# Fitting a minibinder to a DUF4440 protein

The target is a DUF4440 domain-containing protein from Idiomarinaceae: MRYLLLAIAVLFSAAGTAQESVKETTTKAVEAFLYGASIGAPKAHDRFWAEELTYTSSSGERFGKDHLMSGMKDAKAKNPDNVKVWYGAEDIEVKQFGDTVVFNFTLTAEEEGKVTKYFYNTGVLVHRDGRWQAVNWNATKVP

The starting design is a 93-residue minibinder: MTFEEYYNENISGKSDEEMLDILKKAAFAVFMEKDGGFIPYEHQFYSILGMDDDVELDDSSVEFFIEKMEERFPDNEEAQKVLERFKEDFYNR

Co-folded model of the target and the binder:
């Protein structure tokens, strides 16, 4: 009986630690998007941007998902070996408000093994249809 | 194949309406790369222009394209506005 109770407690502890946090799931969603964006995969953009997206660019222009994706409808993803610009995320901070997340990070653009540009990014993510989707996005170029 | 060869064979004969649409999309791709918008302009150019990987694309290709758009639309106010922005974004990216 005593050993059976210990085995049950271990199983419940292991099962309890299998569930991912909101920070983990939103980070995975953003990192998967950055990989897809780096290889130029339209499906990564389509999956990540919500239909009601408002995007505000570093130069202060504002547009939606259809405009953002207007040049990529027939694009094919590149072989990763041919990718010239790799997007990454640093300094990730996540704030949760129910099913809504404010996701802040420093976007990096890496060329030839060196980060050449930095952007402060704020995204508003909602959990919908079993995935995190961006409904609002702001970028600011770091000089 | 060179970008100039591809352009002359596949792009130059498009209508003014089609070419203006191409110009706008090309300019937006360069704008988005400059602004960290998750869109490398080079990849978008292949899609916008219907090019295969065997067409060489570099900075001189984009300069050639800009030159052709200037020649095509010398008096089109909308195109000139787009070209001014395109050149600014391309050379400052």
């Amino acid at each position: 009986m005593r050993y059976l109770l210990l085995a049950i407690a271990v199983l419940f502890s292991a099962a309890g630690t299998a569930q991912e946090s909101v920070k983990e799931t939103t980070t995975k969603a953003v990192e998967a998007f950055l990989y897809g964006a780096s290889i130029g995969a339209p499906k990564a953009h389509d999956r990540f941007w919500a239909e009601e997206l408002t995007y505000t660019s570093s130069s202060g222009e504002r547009f939606g998902k259809d405009h953002l994706m207007s040049g990529m409808k027939d694009a094919k993803a590149k072989n990763p070996d041919n990718v010239k610009v790799w997007y990454g995320a640093e300094d990730i901070e996540v704030k949760q408000f129910g099913d809504t997340v404010v996701f802040n990070f420093t976007l990096t653009a890496e060329e030839e093994g060196k980060v050449t540009k930095y952007f402060y990014n704020t995204g508003v993510l909602v959990h919908r249809d079993g995935r995190w989707q961006a409904v609002n996005w702001n970028a600011t170029k770091v000089p | 194949m060179t970008f100039e060869e591809y352009y002359n064979e596949n792009i130059s004969g498009k209508s003014d309406e089609e070419m203006l649409d191409i110009l706008k999309k090309a300019a937006f791709a360069v704008f988005m790369e400059k602004d960290g918008g998750f869109i490398p302009y080079e990849h978008q150019f292949y899609s916008i222009l219907g090019m295969d990987d065997d067409v060489e694309l570099d900075d001189s290709s984009v300069e050639f394209f800009i030159e052709k758009m200037e020649e095509r639309f010398p008096d089109n106010e909308e195109a000139q506005k787009v070209l001014e922005r395109f050149k600014e974004d391309f050379y400052n990216r």

The site combines target strands carrying Y55, S57, E61, F63 and Y87 with helices carrying F33, L34, H67 and L68, plus nearby loops such as S58–S59 and G71–A75. The binder meets it mainly with helix 2, helix 3 and the loop between them.

All structures and binding effects described here are inferred by computation, not observed in experiments. Each mutant is built on the best design so far, called the current lead, and compared with it. Changes always refer to binder residues.

## The contact helices

What does H43F do in binder helix 3?

Prediction: The mutant is expected to bind worse. The histidine hydrogen-bonds to the target backbone at G40 and K76. Phenylalanine lies against target I39, G40 and K78 but cannot make those bonds, and its packing apparently does not compensate here. The starting design remains the current lead.

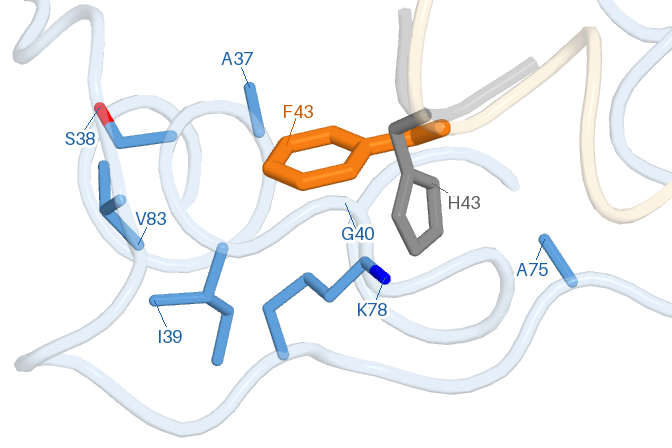
H43F near target I39, G40 and K78, with the old side chain in gray, the new one in orange and target residues in blue. Throughout, dashed lines are the polar contacts of just the one model drawn; the description keeps to bonds found in a majority of the models.

How does F28L, in helix 2, affect binding?

Prediction: It is expected to reduce affinity sharply. The phenylalanine rests on target F63, H67 and L68, while the leucine mutant has no reliable docked position. A broad, flat ring probably covers this partly aromatic patch better than a smaller, branched side chain. F28 stays.

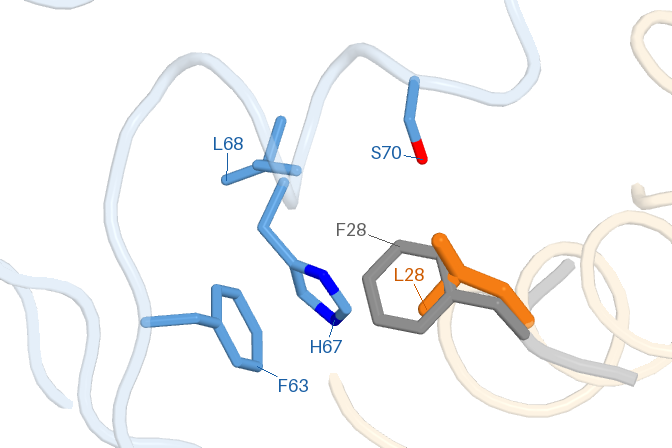
F28L with target F63, H67, L68 and S70.

What about K25S, a turn earlier in the same helix?

Prediction: Binding is predicted to diminish. The lysine only grazes target S70, and serine makes no lasting contact. So faint a contact explains little, though serine's weaker preference for helices may matter. The change is dropped.

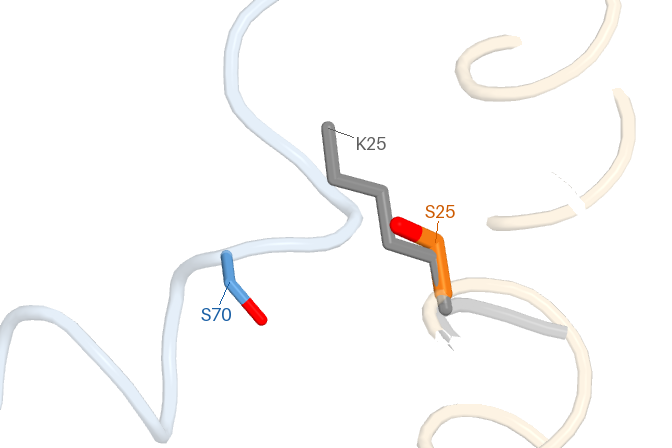
K25S beside target S70.

## The loop and its neighbors

What happens with K25H+F28A+F38L?

Prediction: This mutant is predicted to bind far worse, and its placement is uncertain. Besides replacing K25 and removing the F28 ring, it shrinks loop residue F38, which nestles among target F33, L34, W49, Y55, L107 and W137. Leucine may underfill that hydrophobic pocket, but F28A could account for the loss by itself. None of the changes is kept.

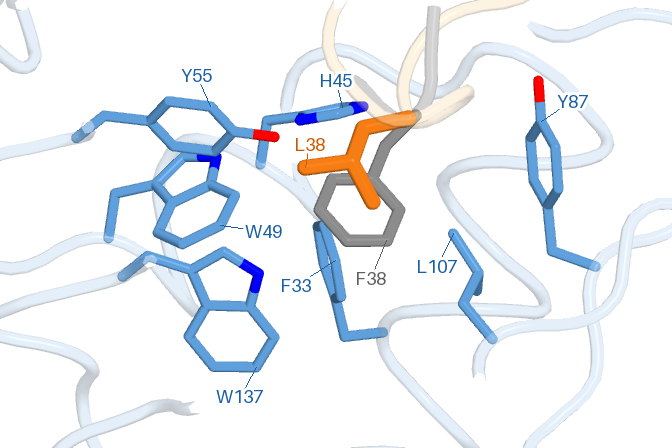
F38L among target F33, W49, Y55, L107 and W137.

How does K34T+G37D+I48N fare?

Prediction: A large drop in affinity is expected. In the current lead, K34 in helix 2 brushes target K117, F119 and K141, loop residue G37 skims target Y55, and I48 in helix 3 sits against target G71. The mutant has no dependable binding mode. Lost loop flexibility or lost hydrophobic contact could contribute, but the changes cannot be separated, and all are discarded.

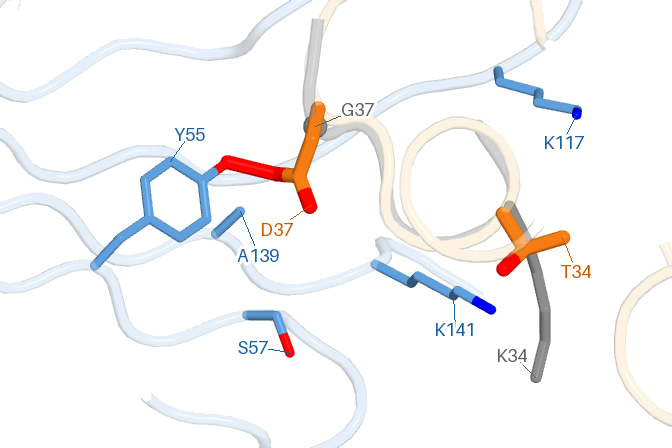
G37D and K34T near target Y55, S57, K117 and K141.

## Helix 2 and the loop along the target's strands

What is the effect of F31L in helix 2?

Prediction: The change is expected to enhance affinity. Phenylalanine touches target S57, E61 and F63, whereas leucine retains only E61. Nearby, binder D35 now fits against target S57 and S59, though it loses its hydrogen bond to the S58 backbone, and binder R85 gains one to target S59. The smaller side chain may let these polar groups settle more comfortably. This mutant becomes the current lead.

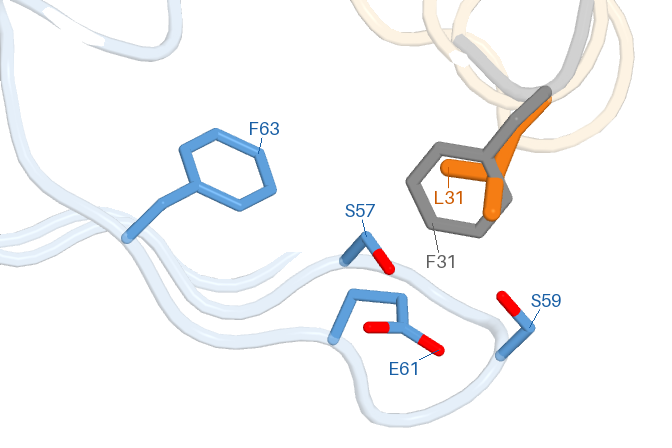
F31L with target S57, S59, E61 and F63.

Where does E33A+D35Q+S47E take the design?

Prediction: It is predicted to diminish binding greatly, and no trustworthy complex emerges. In helix 2, E33 hardly reaches target K117, but D35 hydrogen-bonds to target S57 and S59. In helix 3, S47 bonds to the target's G71 backbone and lies against A75. Longer side chains at 35 and 47 may overshoot these close partners, although no single change can be blamed. The current lead stands.

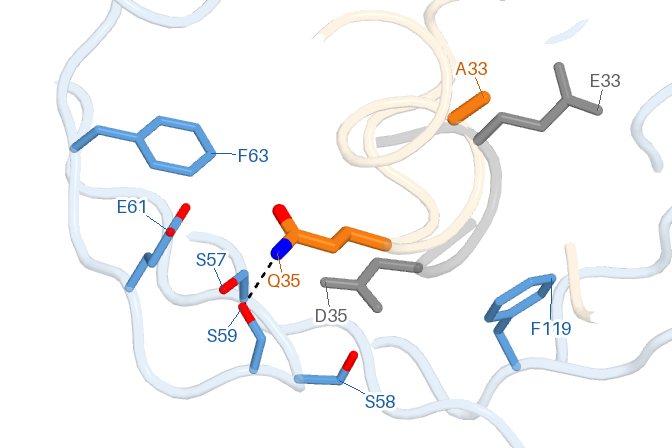
D35Q and E33A near target S57, S58, S59 and F119.

What does D35S do on its own?

Prediction: Affinity is expected to fall. Aspartate's carboxylate suits the hydroxyls and backbone of the target's S57–S59 turn. With serine, the position holds only a hydrogen bond from its own backbone to target S58, and binder R85 lets go of target S59. A new backbone bond from binder R93 to target K117 evidently falls short, so D35 stays.

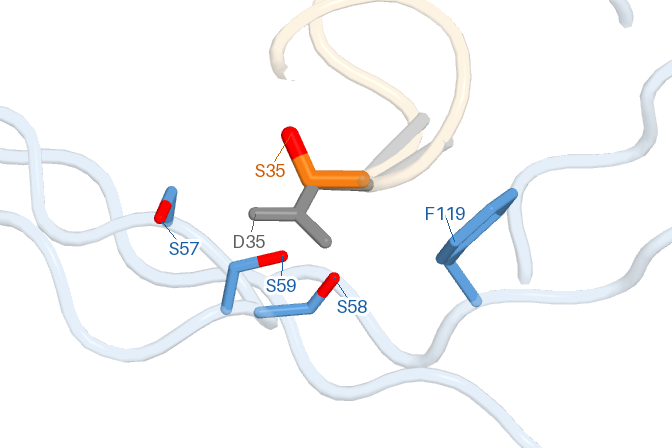
D35S beside target S57, S58 and S59.

How does L31K+I39G+I66L compare?

Prediction: The mutant is predicted to bind worse. K31 adds a salt bridge to target E61, and position 66 in helix 4 has no stable target contact either way. In the loop, glycine preserves the backbone bond to target Y87 but gives up isoleucine's packing against target L68 and M72. Binder P40 also leaves Y87. Lost packing plausibly outweighs the salt bridge, though the effects are entangled. The set is dropped.

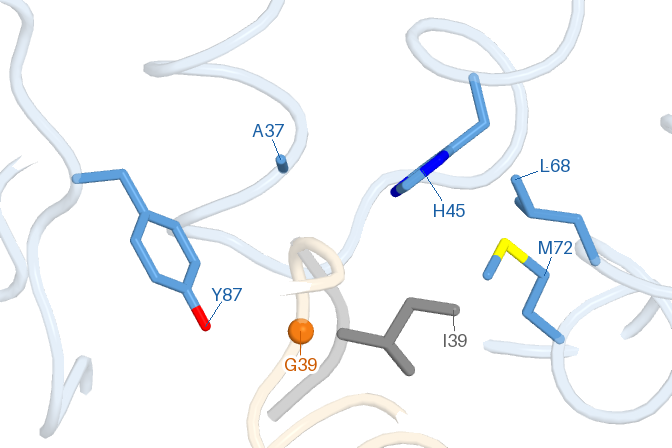
I39G with target H45, L68, M72 and Y87.

What follows from G37L in the loop?

Prediction: A steep reduction in affinity is expected. Leucine reaches target Y55 and F63, but binder M32 loses its contacts with those same rings, and binder S47 loses its bond to target G71. The new side chain seems to compete with M32 and may strain a loop shape that glycine allows. G37 is retained.

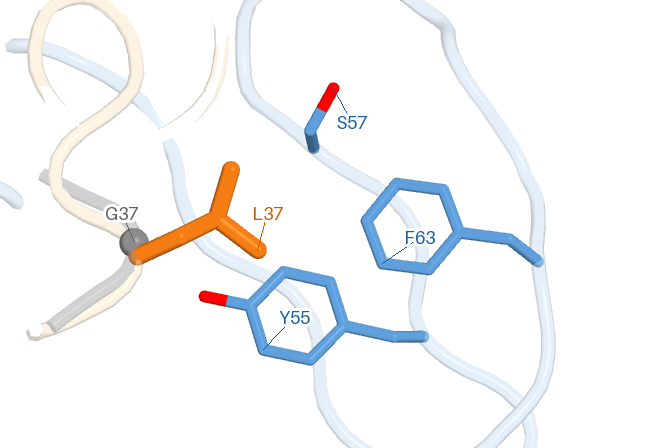
G37L with target Y55, S57 and F63.

And K34I, near the end of helix 2?

Prediction: This mutant is predicted to bind much worse. Lysine lightly touches target S59, F119 and K141, while isoleucine grazes only F119 and K141. The contacts hardly explain so large an effect. Isoleucine and the threonine tried earlier both branch next to the backbone, which may sit poorly in this helix. K34 stays.

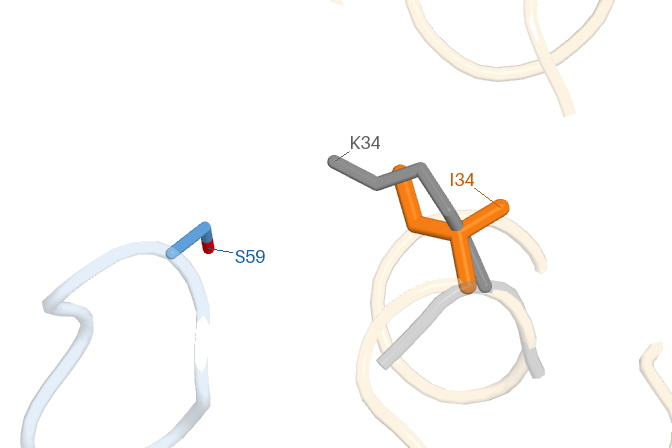
K34I beside target S59.

## Helix 3 and its surroundings

What does H43F+Q44V+L57F do?

Prediction: The combination is predicted to boost binding. F43 adds target S38 to the histidine's contacts with target I39, G40 and K78. V44 stays against target G71 while giving up glutamine's bond to the M72 backbone, and binder I48 also meets G71. Binder F57, in a loop, just reaches target K84. A snugger hydrophobic fit may explain the gain. Since H43F alone was unfavorable in the starting design, context appears to matter. All three changes enter the current lead.

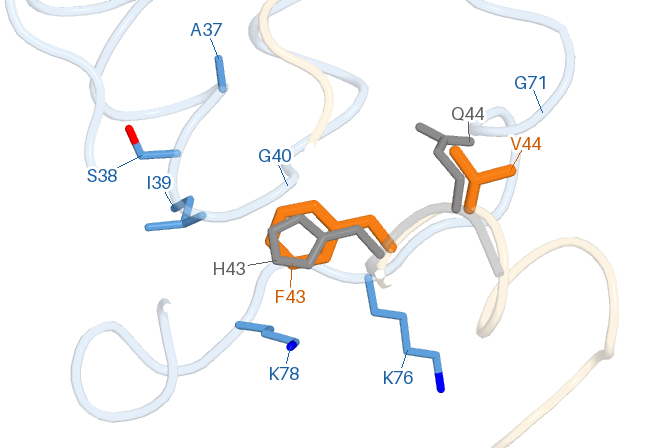
H43F and Q44V near target S38, I39, G40, G71 and K78.

What comes of I11T+Y41L+V82I?

Prediction: These changes are expected to reduce affinity. They lie in helices 1, 3 and 5, and none holds a target contact before or after. Binder I48 leaves target G71, while binder K25 reaches it and binder S47 gains contacts with target M72 and D74. The effect is probably indirect, perhaps through the binder's internal packing. The current lead is unchanged.

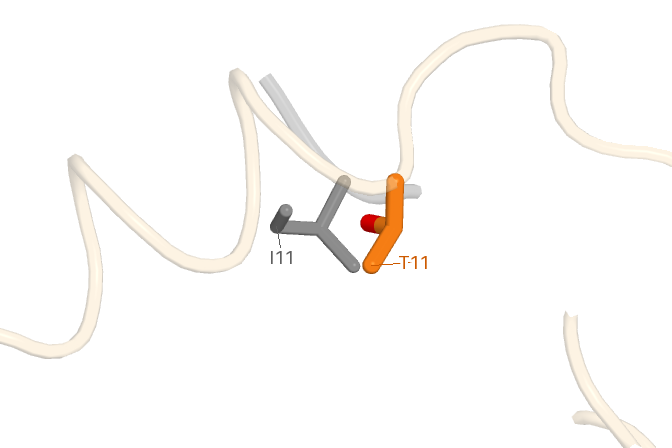
I11T, with no target residue close enough to be drawn.

How does the loop respond to P40N?

Prediction: Binding is predicted to diminish substantially. Proline lies against target Y87, whereas asparagine finds no steady partner. The binder shifts, and its D35 loses a hydrogen bond to target S57 and contact with S58. Proline's rigid ring likely both suits the tyrosine and shapes the loop. P40 is kept.

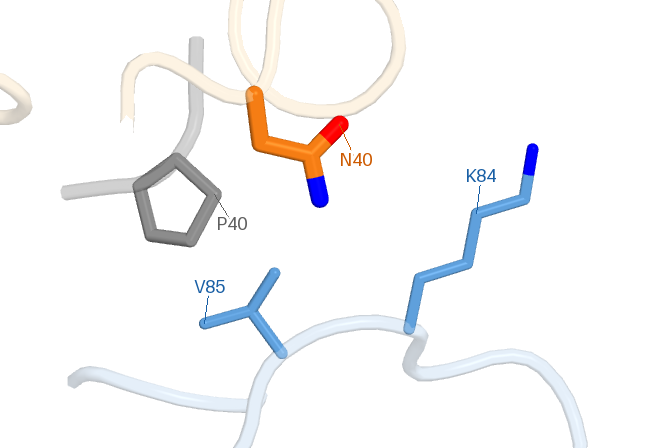
P40N near target K84 and V85, with the old binder superimposed on the new pose.

What if V44Q restores the original glutamine?

Prediction: The mutant is expected to bind far worse. Both residues touch target G71, but glutamine does not recover its bond to the target's M72 backbone, and binder F43 loses target S38. This isolates valine as important in the current lead, perhaps because a compact nonpolar side chain helps seat helix 3. V44 stays.

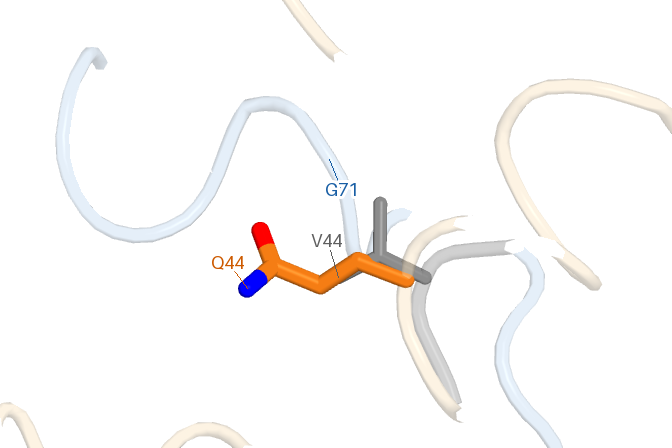
V44Q beside target G71.

What does V82I do by itself in helix 5?

Prediction: Affinity is expected to stay about the same. Neither side chain makes a lasting target contact. The earlier loss with I11T+Y41L+V82I therefore more likely stems from the other changes or from their combination. The current lead keeps V82.

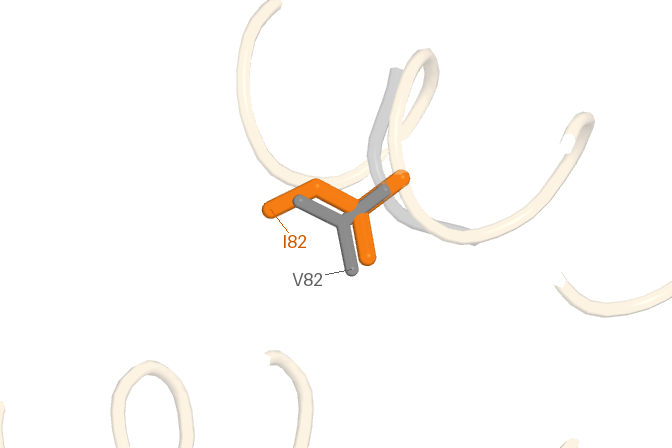
V82I, with no target residue near enough to be drawn.

## The whole interface

The best design carries F31L+H43F+Q44V+L57F: MTFEEYYNENISGKSDEEMLDILKKAAFAVLMEKDGGFIPYEFVFYSILGMDDDVEFDDSSVEFFIEKMEERFPDNEEAQKVLERFKEDFYNR

It is predicted to bind far better than the starting design, with a confidently modelled interface.

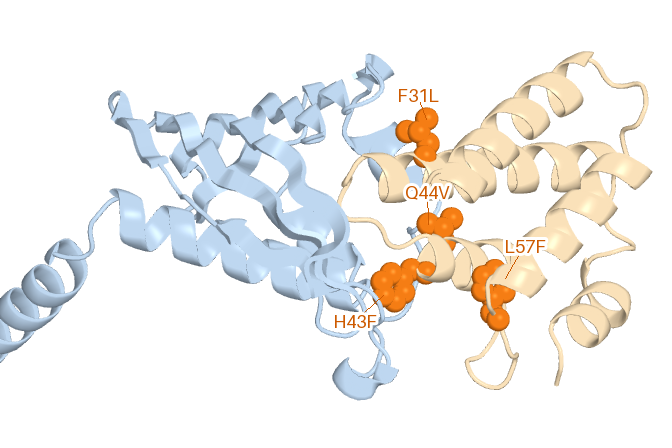
The final complex, with the target in pale blue, the binder in pale orange and side chains that differ from the start as orange spheres.

The predictions favor a hydrophobic center with well-placed polar contacts. Binder F28 supplies an aromatic ring for target F63, H67 and L68, and binder M32 covers target Y55, F63 and L68. Binder F38 fills the pocket around target W49 and W137, although it is never changed alone. In the same loop, binder I39 meets target L68 and M72, and proline at 40 suits target Y87.

Along the target's S57–E61 stretch, the models favor aspartate at binder position 35, leucine over phenylalanine at 31, and lysine at 34, which hydrogen-bonds to target S59 in the final complex. Binder R85 pairs with target E61. In helix 3, valine is preferred at 44 against target G71, alongside I48 and a small, hydrogen-bonding S47. F43 appears in the best design but is not favored on its own in the starting one.

The predictions argue against shrinking binder F28 or D35, adding bulk at G37, putting isoleucine at 34, or replacing P40 or V44 with polar amides. An added contact is not enough if it displaces one the binder already makes.